Researcher: The target is an iron ABC transporter substrate-binding protein from Enterobacteriaceae, possibly just one domain of it.

Its sequence: MRLFFSLLILLSFFARATEPVQVFTDDLGRKVTVPAHPKRIVSLHDLDITIPLIELGVPPVASHGRTRPDGSHFIRSGALLTGVDFDNSSIAFIGTADIDIEAIVAAKPDLIITEPTP

The starting 64-residue minibinder: MRRVPVDDPAAIARELAKLLPDVAFILHDPRTGQTVVEVATDEGEAILADILRRFAADDDRDDD

A model of the two together, with the target as the first chain:
């Protein structure tokens, strides 16, 4: 029995090369499993979350944004700070004052990031 | 169609936990640098516990 488990550990050495998750401890001491390399991030704040994500080279697949009077959407300061906005990227718009929950689900996120304040 | 105010992240987390129970919801405050994971429901916490249990066999080899 123990010899069989030792063989499984050796075999799992090769399977261990796939490591899709990481345990994250938040500032309240809670442990949460998150993707080690998130690929489909949804951002609920264009200036404070989306801009840093773009600068880190991991732009979100969907983002909160602002709406111009003509109905077009933009990432606040996005073009100025990063050169990236909704109209020159694949980033989906999910809302301004109100967030479209179904649009978030349709983006198939593996991580959602927002600010804690109302 | 469900629309939730952008300034109510707890309400957003509660709706998302019902529809995306496997997805972590990170709250990051850039003013303080604090990061909090919001798991909106007891179901979300139970699902996270199940995920942690599933890969306990590799827990002692916490390498990249």
């Amino acid at each position: 029995m123990r010899l069989f488990f030792s063989l499984l550990i050796l075999l799992s050495f090769f399977a261990r090369a796939t490591e899709p998750v990481q345990v994250f401890t938040d500032d309240l001491g809670r442990k949460v499993t998150v993707p080690a390399h998130p690929k489909r991030i949804v951002s609920l704040h264009d200036l404070d979350i989306t801009i840093p994500l773009i600068e880190l080279g991991v732009p979100p697949v969907a983002s909160h944004g602002r709406t111009r009077p003509d109905g077009s959407h933009f990432i606040r300061s996005g073009a100025l700070l990063t050169g990236v906005d909704f109209d020159n990227s694949s980033i989906a718009f999910i809302g301004t004052a109100d967030i479209d929950i179904e649009a978030i689900v349709a983006a198939k996120p593996d991580l959602i990031i927002t600010e804690p304040t109302p | 169609m469900r629309r939730v105010p952008v300034d109510d992240p707890a309400a957003i987390a509660r709706e998302l936990a019902k529809l995306l129970p496997d997805v972590a919801f990170i709250l990051h405050d850039p003013r303080t640098g604090q990061t909090v994971v919001e798991v909106a429901t007891d179901e979300g916490e139970a699902i996270l516990a199940d995920i942690l249990r599933r890969f306990a066999a590799d827990d002692d080899r916490d390498d990249d």

What is the site like?

Modeller: It spans strands, helices and loops, mixing hydrophobic and charged residues. Every structure and effect on binding here comes from computation, not experiment.

Researcher: Would mutating the binder with D7->W make a stronger or a weaker candidate?

Modeller: Neither; predicted binding is equivalent. With either aspartate or tryptophan in this loop, the binder cannot be placed reliably, so there are no contacts to interpret.

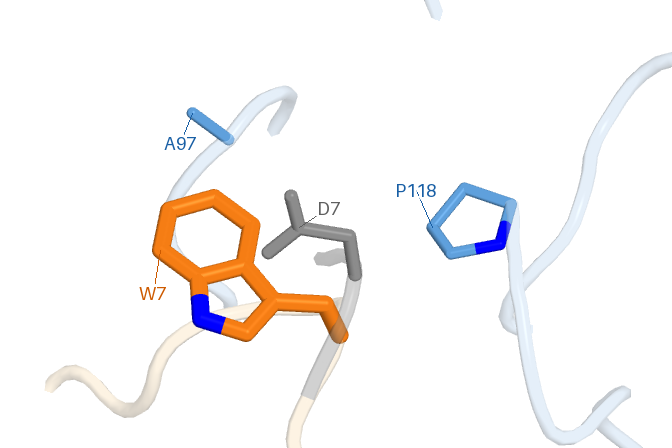
D7->W near target A97 and P118, with the old side chain gray, the new one orange and target residues blue. Only one of the repeated predictions is pictured each time, with dashes for its possible hydrogen bonds; the text follows the consensus of the predictions, so the two can differ.

Researcher: True or false: A24->P changes binding very little.

Modeller: False; predicted binding improves, and this becomes the baseline. A definite pose emerges, with the proline, in binder strand 2, against target V34 and L111 and a backbone hydrogen bond to target I112. Its ring may both restrain the strand and fill a hydrophobic patch.

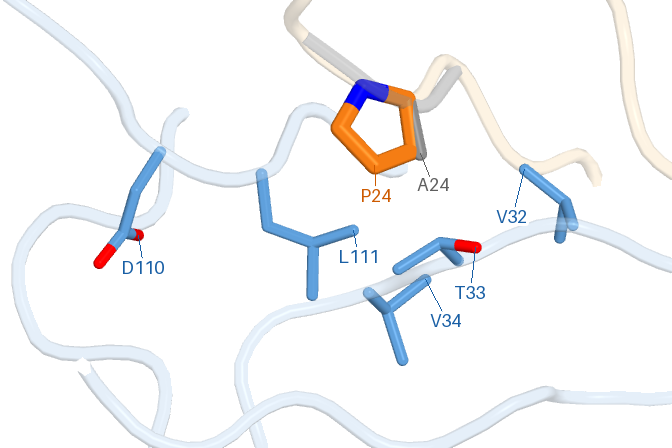
A24->P beside target V34 and L111.

Researcher: Is binding preserved, improved or reduced following H28->F?

Modeller: Preserved, in the prediction, so the baseline stays. Either strand 2 residue touches target I49 and pairs with the backbone of target T114. The pose shifts, and binder Q34 and T35 lose target D27.

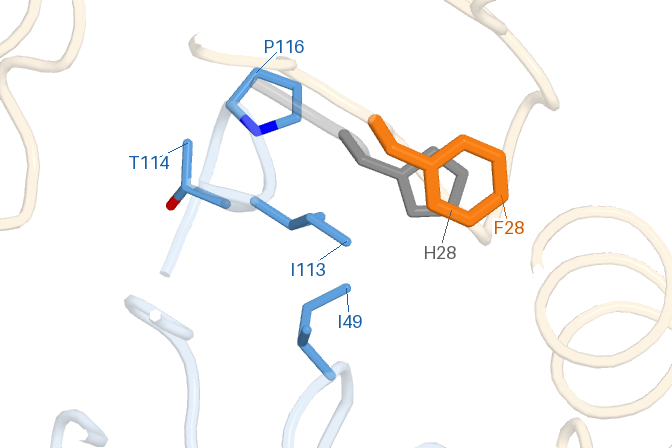
H28->F near target I49 and T114.

Researcher: I need a binder at least as good as the baseline. Does L19->K + I26->L + T35->I clear that bar?

Modeller: Yes, it is predicted to surpass it, and all three carry forward. In helix 1, lysine keeps leucine's contact with target V105, adds I101 and forms a salt bridge with E102. Binder residue 26 retains its contacts, while residue 35 stays against target F24 but loses its hydrogen bonds to D27. The salt bridge plausibly helps, though no mutation is isolated.

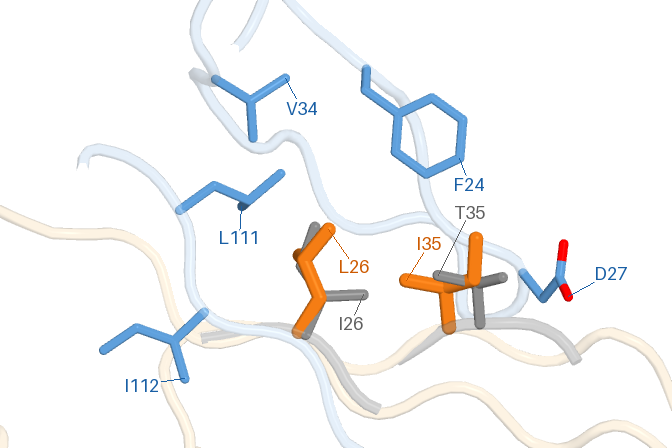
I26->L + T35->I with target F24, D27, L111 and I112.

Researcher: Would V23->T + A40->L + I51->Y be stronger or weaker?

Modeller: Neither, by prediction, so none is kept. Threonine adds a hydrogen bond to the target's P109 backbone, residue 40 still has no lasting partner, and residue 51 trades target L28 for a graze of P116. Gains and losses may cancel.

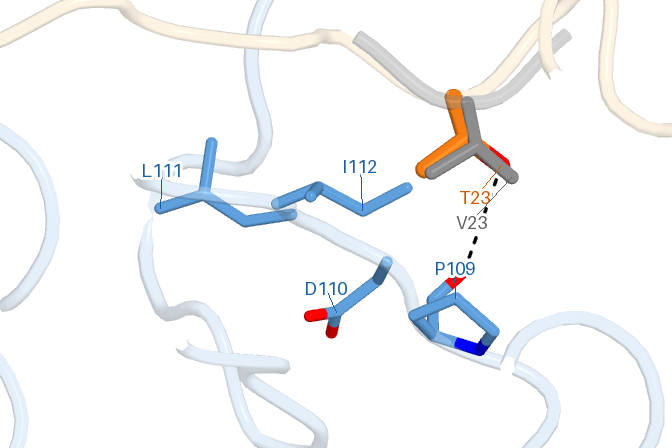
V23->T beside target P109, D110, L111 and I112.

Researcher: True or false: R2->S + V4->M + F25->L makes little difference.

Modeller: False; modelled binding deteriorates. Binder residues 2 and 4 keep their backbone bonds, but serine leans on target E102 instead of I101. Residue 25 loses target L44, as does binder I12, suggesting that leucine fills this hydrophobic space less well than phenylalanine.

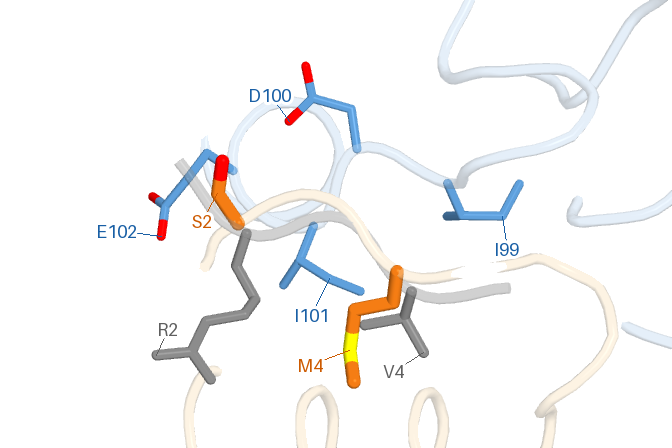
R2->S + V4->M along target I99, I101 and E102.

Researcher: Does H28->F + A40->L + I47->A preserve, improve or reduce binding?

Modeller: It greatly improves predicted binding, giving a new baseline. Residue 28 exchanges target I49 for the helical L3, S6 and L7, a largely nonpolar surface suited to phenylalanine, and binder L26 gains target L10. Residue 40 remains unengaged, while residue 47 gives up target L28 and nearly R30. Since H28->F alone was neutral earlier, the gain probably depends on context.

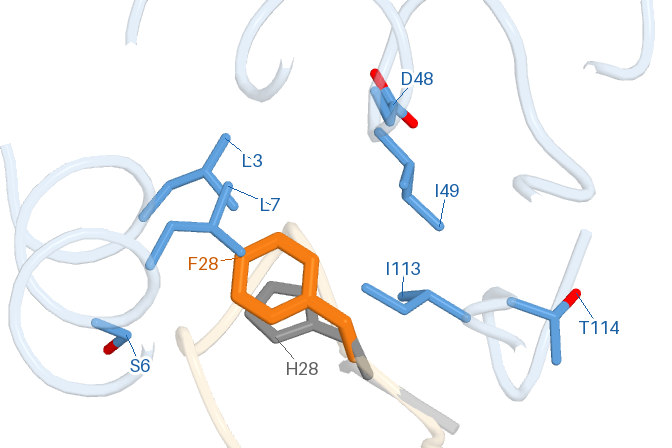
H28->F with target L3, S6, L7 and I49.

Researcher: Does F25->I + F28->Y at least match that baseline?

Modeller: No, predicted binding falls far short. The pose shifts, residue 25 loses target T114, and tyrosine keeps the backbone bond but loses target L3, S6 and L7. Its hydroxyl may be hard to accommodate there, although either mutation could be responsible.

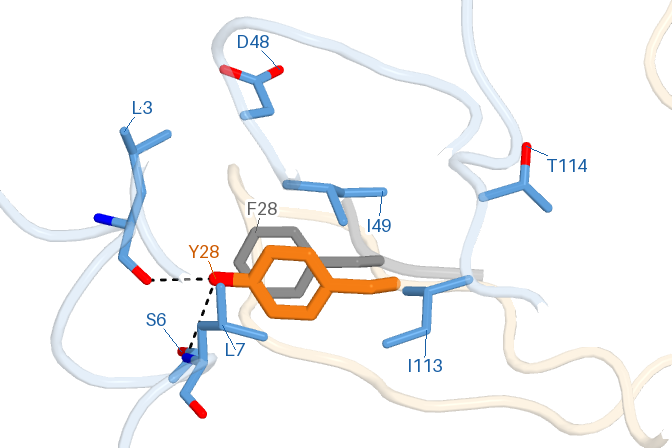
F28->Y near target L3, S6, L7 and T114.

Researcher: Is F28->Y + Q34->V + V39->A a stronger or a weaker candidate?

Modeller: Much weaker, as modelled. Tyrosine again loses the target helix. Residues 34 and 39, in strand 3, had only faint contacts to give up, but binder I35 also loses target F24 and D27. The shared tyrosine is the likeliest culprit, though it is never isolated.

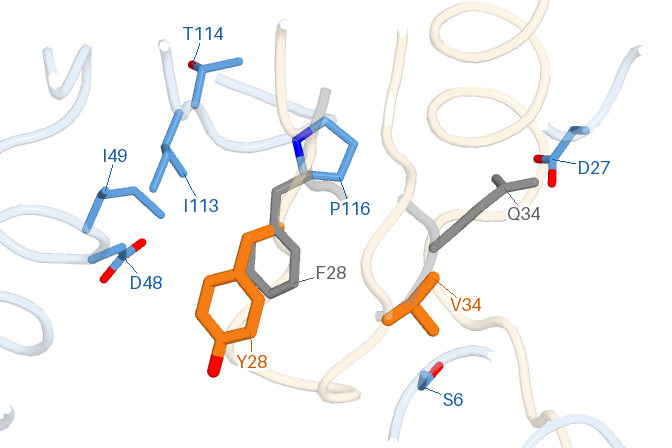
F28->Y + Q34->V with target S6, D27 and T114.

Researcher: True or false: P30->M + E38->R + I51->L hardly changes binding.

Modeller: False; computed binding deteriorates sharply. Loop residue 30 loses target E115, and residue 51, in helix 2, loses target R30 and most of its hold on L28. Reversing the charge at 38 removes a salt bridge to target R30, plausibly a substantial cost.

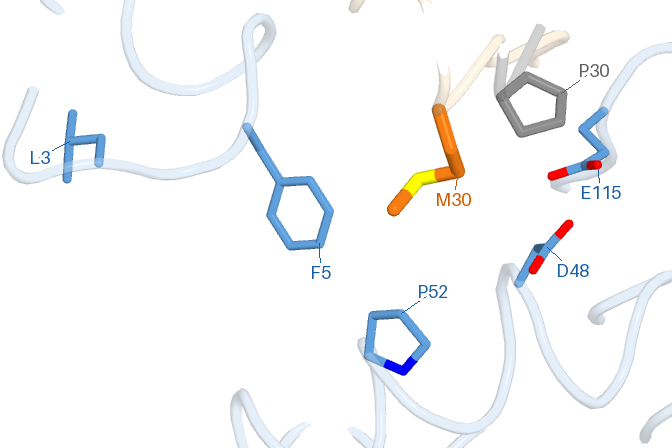
P30->M near target D48 and E115.

Researcher: Is binding preserved, improved or reduced after K19->T + D29->E + F55->V?

Modeller: Greatly reduced, the prediction says. Threonine still meets target V105, but residue 29 now only skims target P116, and valine loses the contact phenylalanine made with that proline. Aromatic rings sit well against proline, so uncovering it may matter.

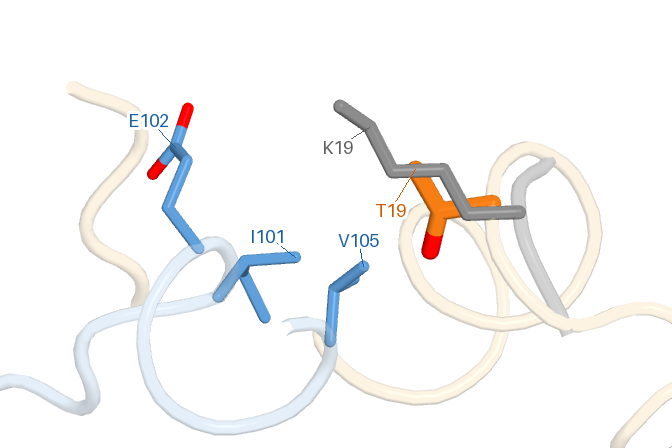
K19->T beside target I101, E102 and V105.

Researcher: Does V36->I + E38->P + L52->A clear the baseline's bar?

Modeller: No, it is predicted to fall far short. Residue 36 loses target L28, residue 38 its salt bridge with target R30, and residue 52 target P116. Proline also lacks an amide hydrogen and might disrupt strand 3 here.

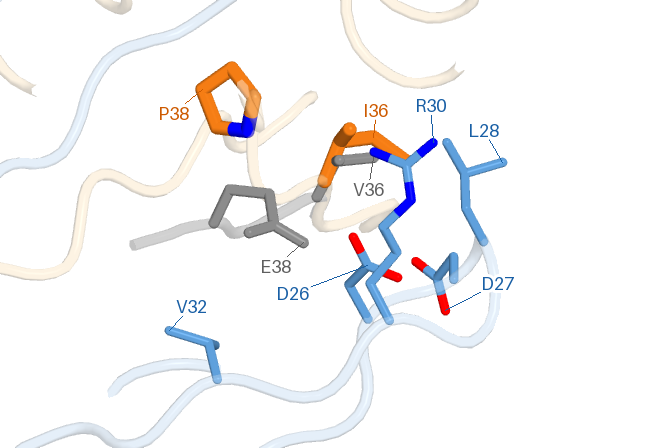
V36->I + E38->P with target D26, L28 and R30.

Researcher: Would I51->Y + D59->R be stronger or weaker?

Modeller: Stronger, by prediction, and both helix 2 mutations join the baseline. Tyrosine keeps target L28 but loses R30, while arginine brushes target T117 where aspartate had no stable partner. These small changes do not readily explain the gain.

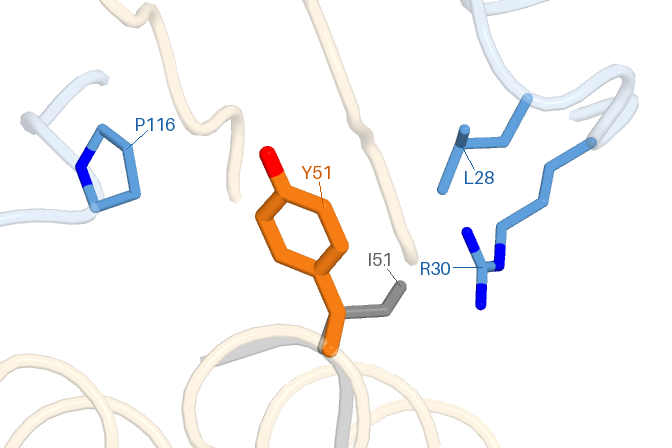
I51->Y near target L28, R30 and P116.

Researcher: True or false: M1->G + Q34->E + V39->P + D64->R changes binding very little.

Modeller: False; predicted binding improves, and all four are kept. Proline settles more firmly against target V32 than valine did, which may help. Residue 34 still meets target D27, residue 1 loses a faint contact with target D100, and residue 64 stays free. No single mutation can claim the credit.

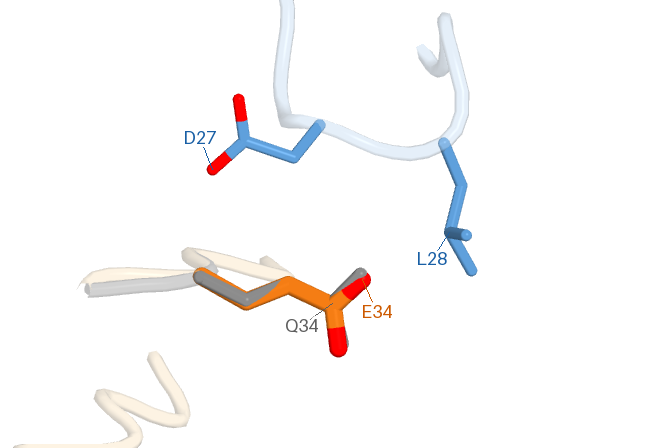
Q34->E beside target D27 and L28.

Researcher: Is binding preserved, improved or reduced with F28->H + L52->I + F55->W?

Modeller: Preserved, as modelled, so the baseline stands. Histidine keeps target L3 and S6 but loses L7, isoleucine retains target P116, and the larger tryptophan extends to target P118. Either histidine is tolerated or the other mutations compensate.

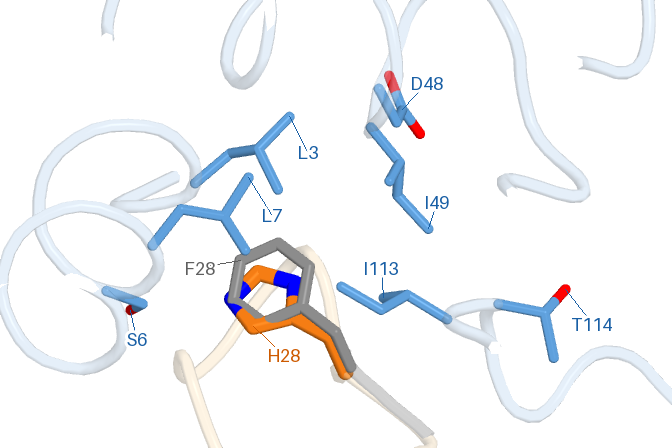
F28->H with target L3, S6 and L7.

Researcher: Is V6->F + D7->I + I12->S + L27->H at least as good as the baseline?

Modeller: No, expected binding is far weaker. Residue 6 loses target A97 and I99, including a backbone bond to the former, and residue 7 loses target P118. Small, polar serine gives up target L44 and I99. Histidine adds target T114, but that apparently cannot offset the loosening of the binder's N-terminal region.

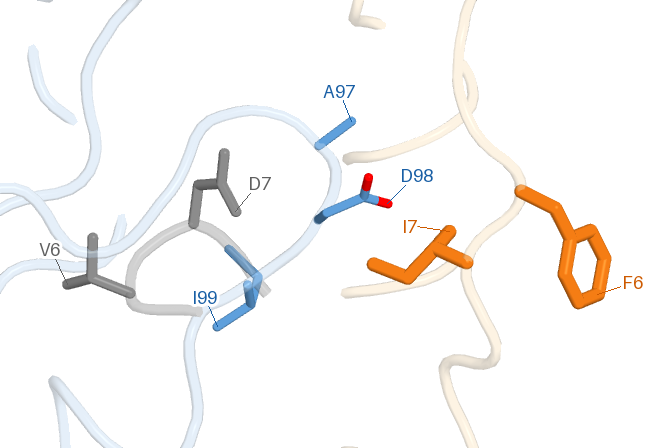
V6->F + D7->I near target A97, D98 and I99, with the old binder laid onto the new pose.

Researcher: Would P9->M + A47->T be stronger or weaker?

Modeller: Weaker, in the prediction. Methionine rests against target L44 and T114 where proline made only glancing contacts, but binder I12 loses target L44. Residue 47 still just grazes target R30. Perhaps methionine displaces binder I12, or proline suits the start of helix 1 better.

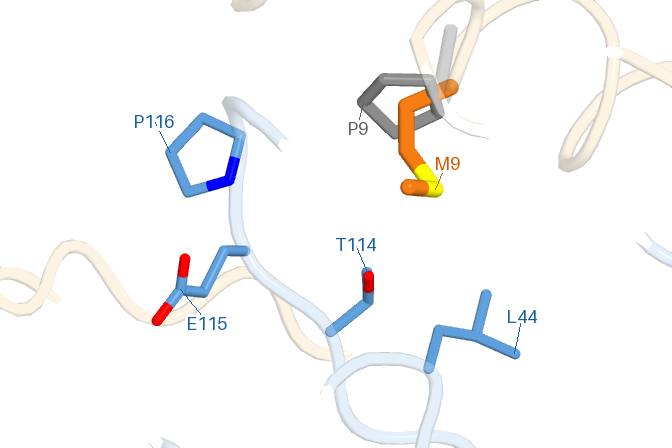
P9->M beside target L44 and T114.

Researcher: Which design is best overall?

Modeller: The one carrying M1->G + L19->K + A24->P + I26->L + H28->F + Q34->E + T35->I + V39->P + A40->L + I47->A + I51->Y + D59->R + D64->R. It has a confidently modelled interface and is predicted to bind far better than the start.

Its sequence: GRRVPVDDPAAIARELAKKLPDVPFLLFDPRTGEIVVEPLTDEGEAALADYLRRFAADRDRDDR

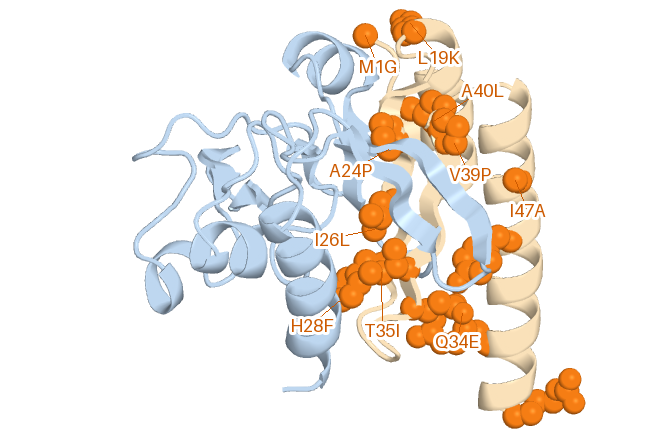
The final complex, target pale blue and binder pale orange, with side chains that differ from the start as orange spheres.

Researcher: What does this target want from a binder?

Modeller: The predictions favor backbone pairing flanked by hydrophobic side chains. Binder residues 24, 26 and 28 pair with target I112 and T114; residues 2, 4 and 6 with target I101, I99 and A97; and residue 35 with target D27.

On the binder, proline at 24 has the clearest individual support. Evidence from combined mutations favors phenylalanine at 25 and 28, aliphatic residues at 6 and 12, and sizeable nonpolar ones at 52 and 55 over target P116. It also favors complementary charges, with binder K19 facing target E102 and binder E38 facing target R30.

The predictions argue against designs that put tyrosine at 28, remove the acid at 38, crowd position 6, or shrink the side chains at 12, 25, 52 or 55.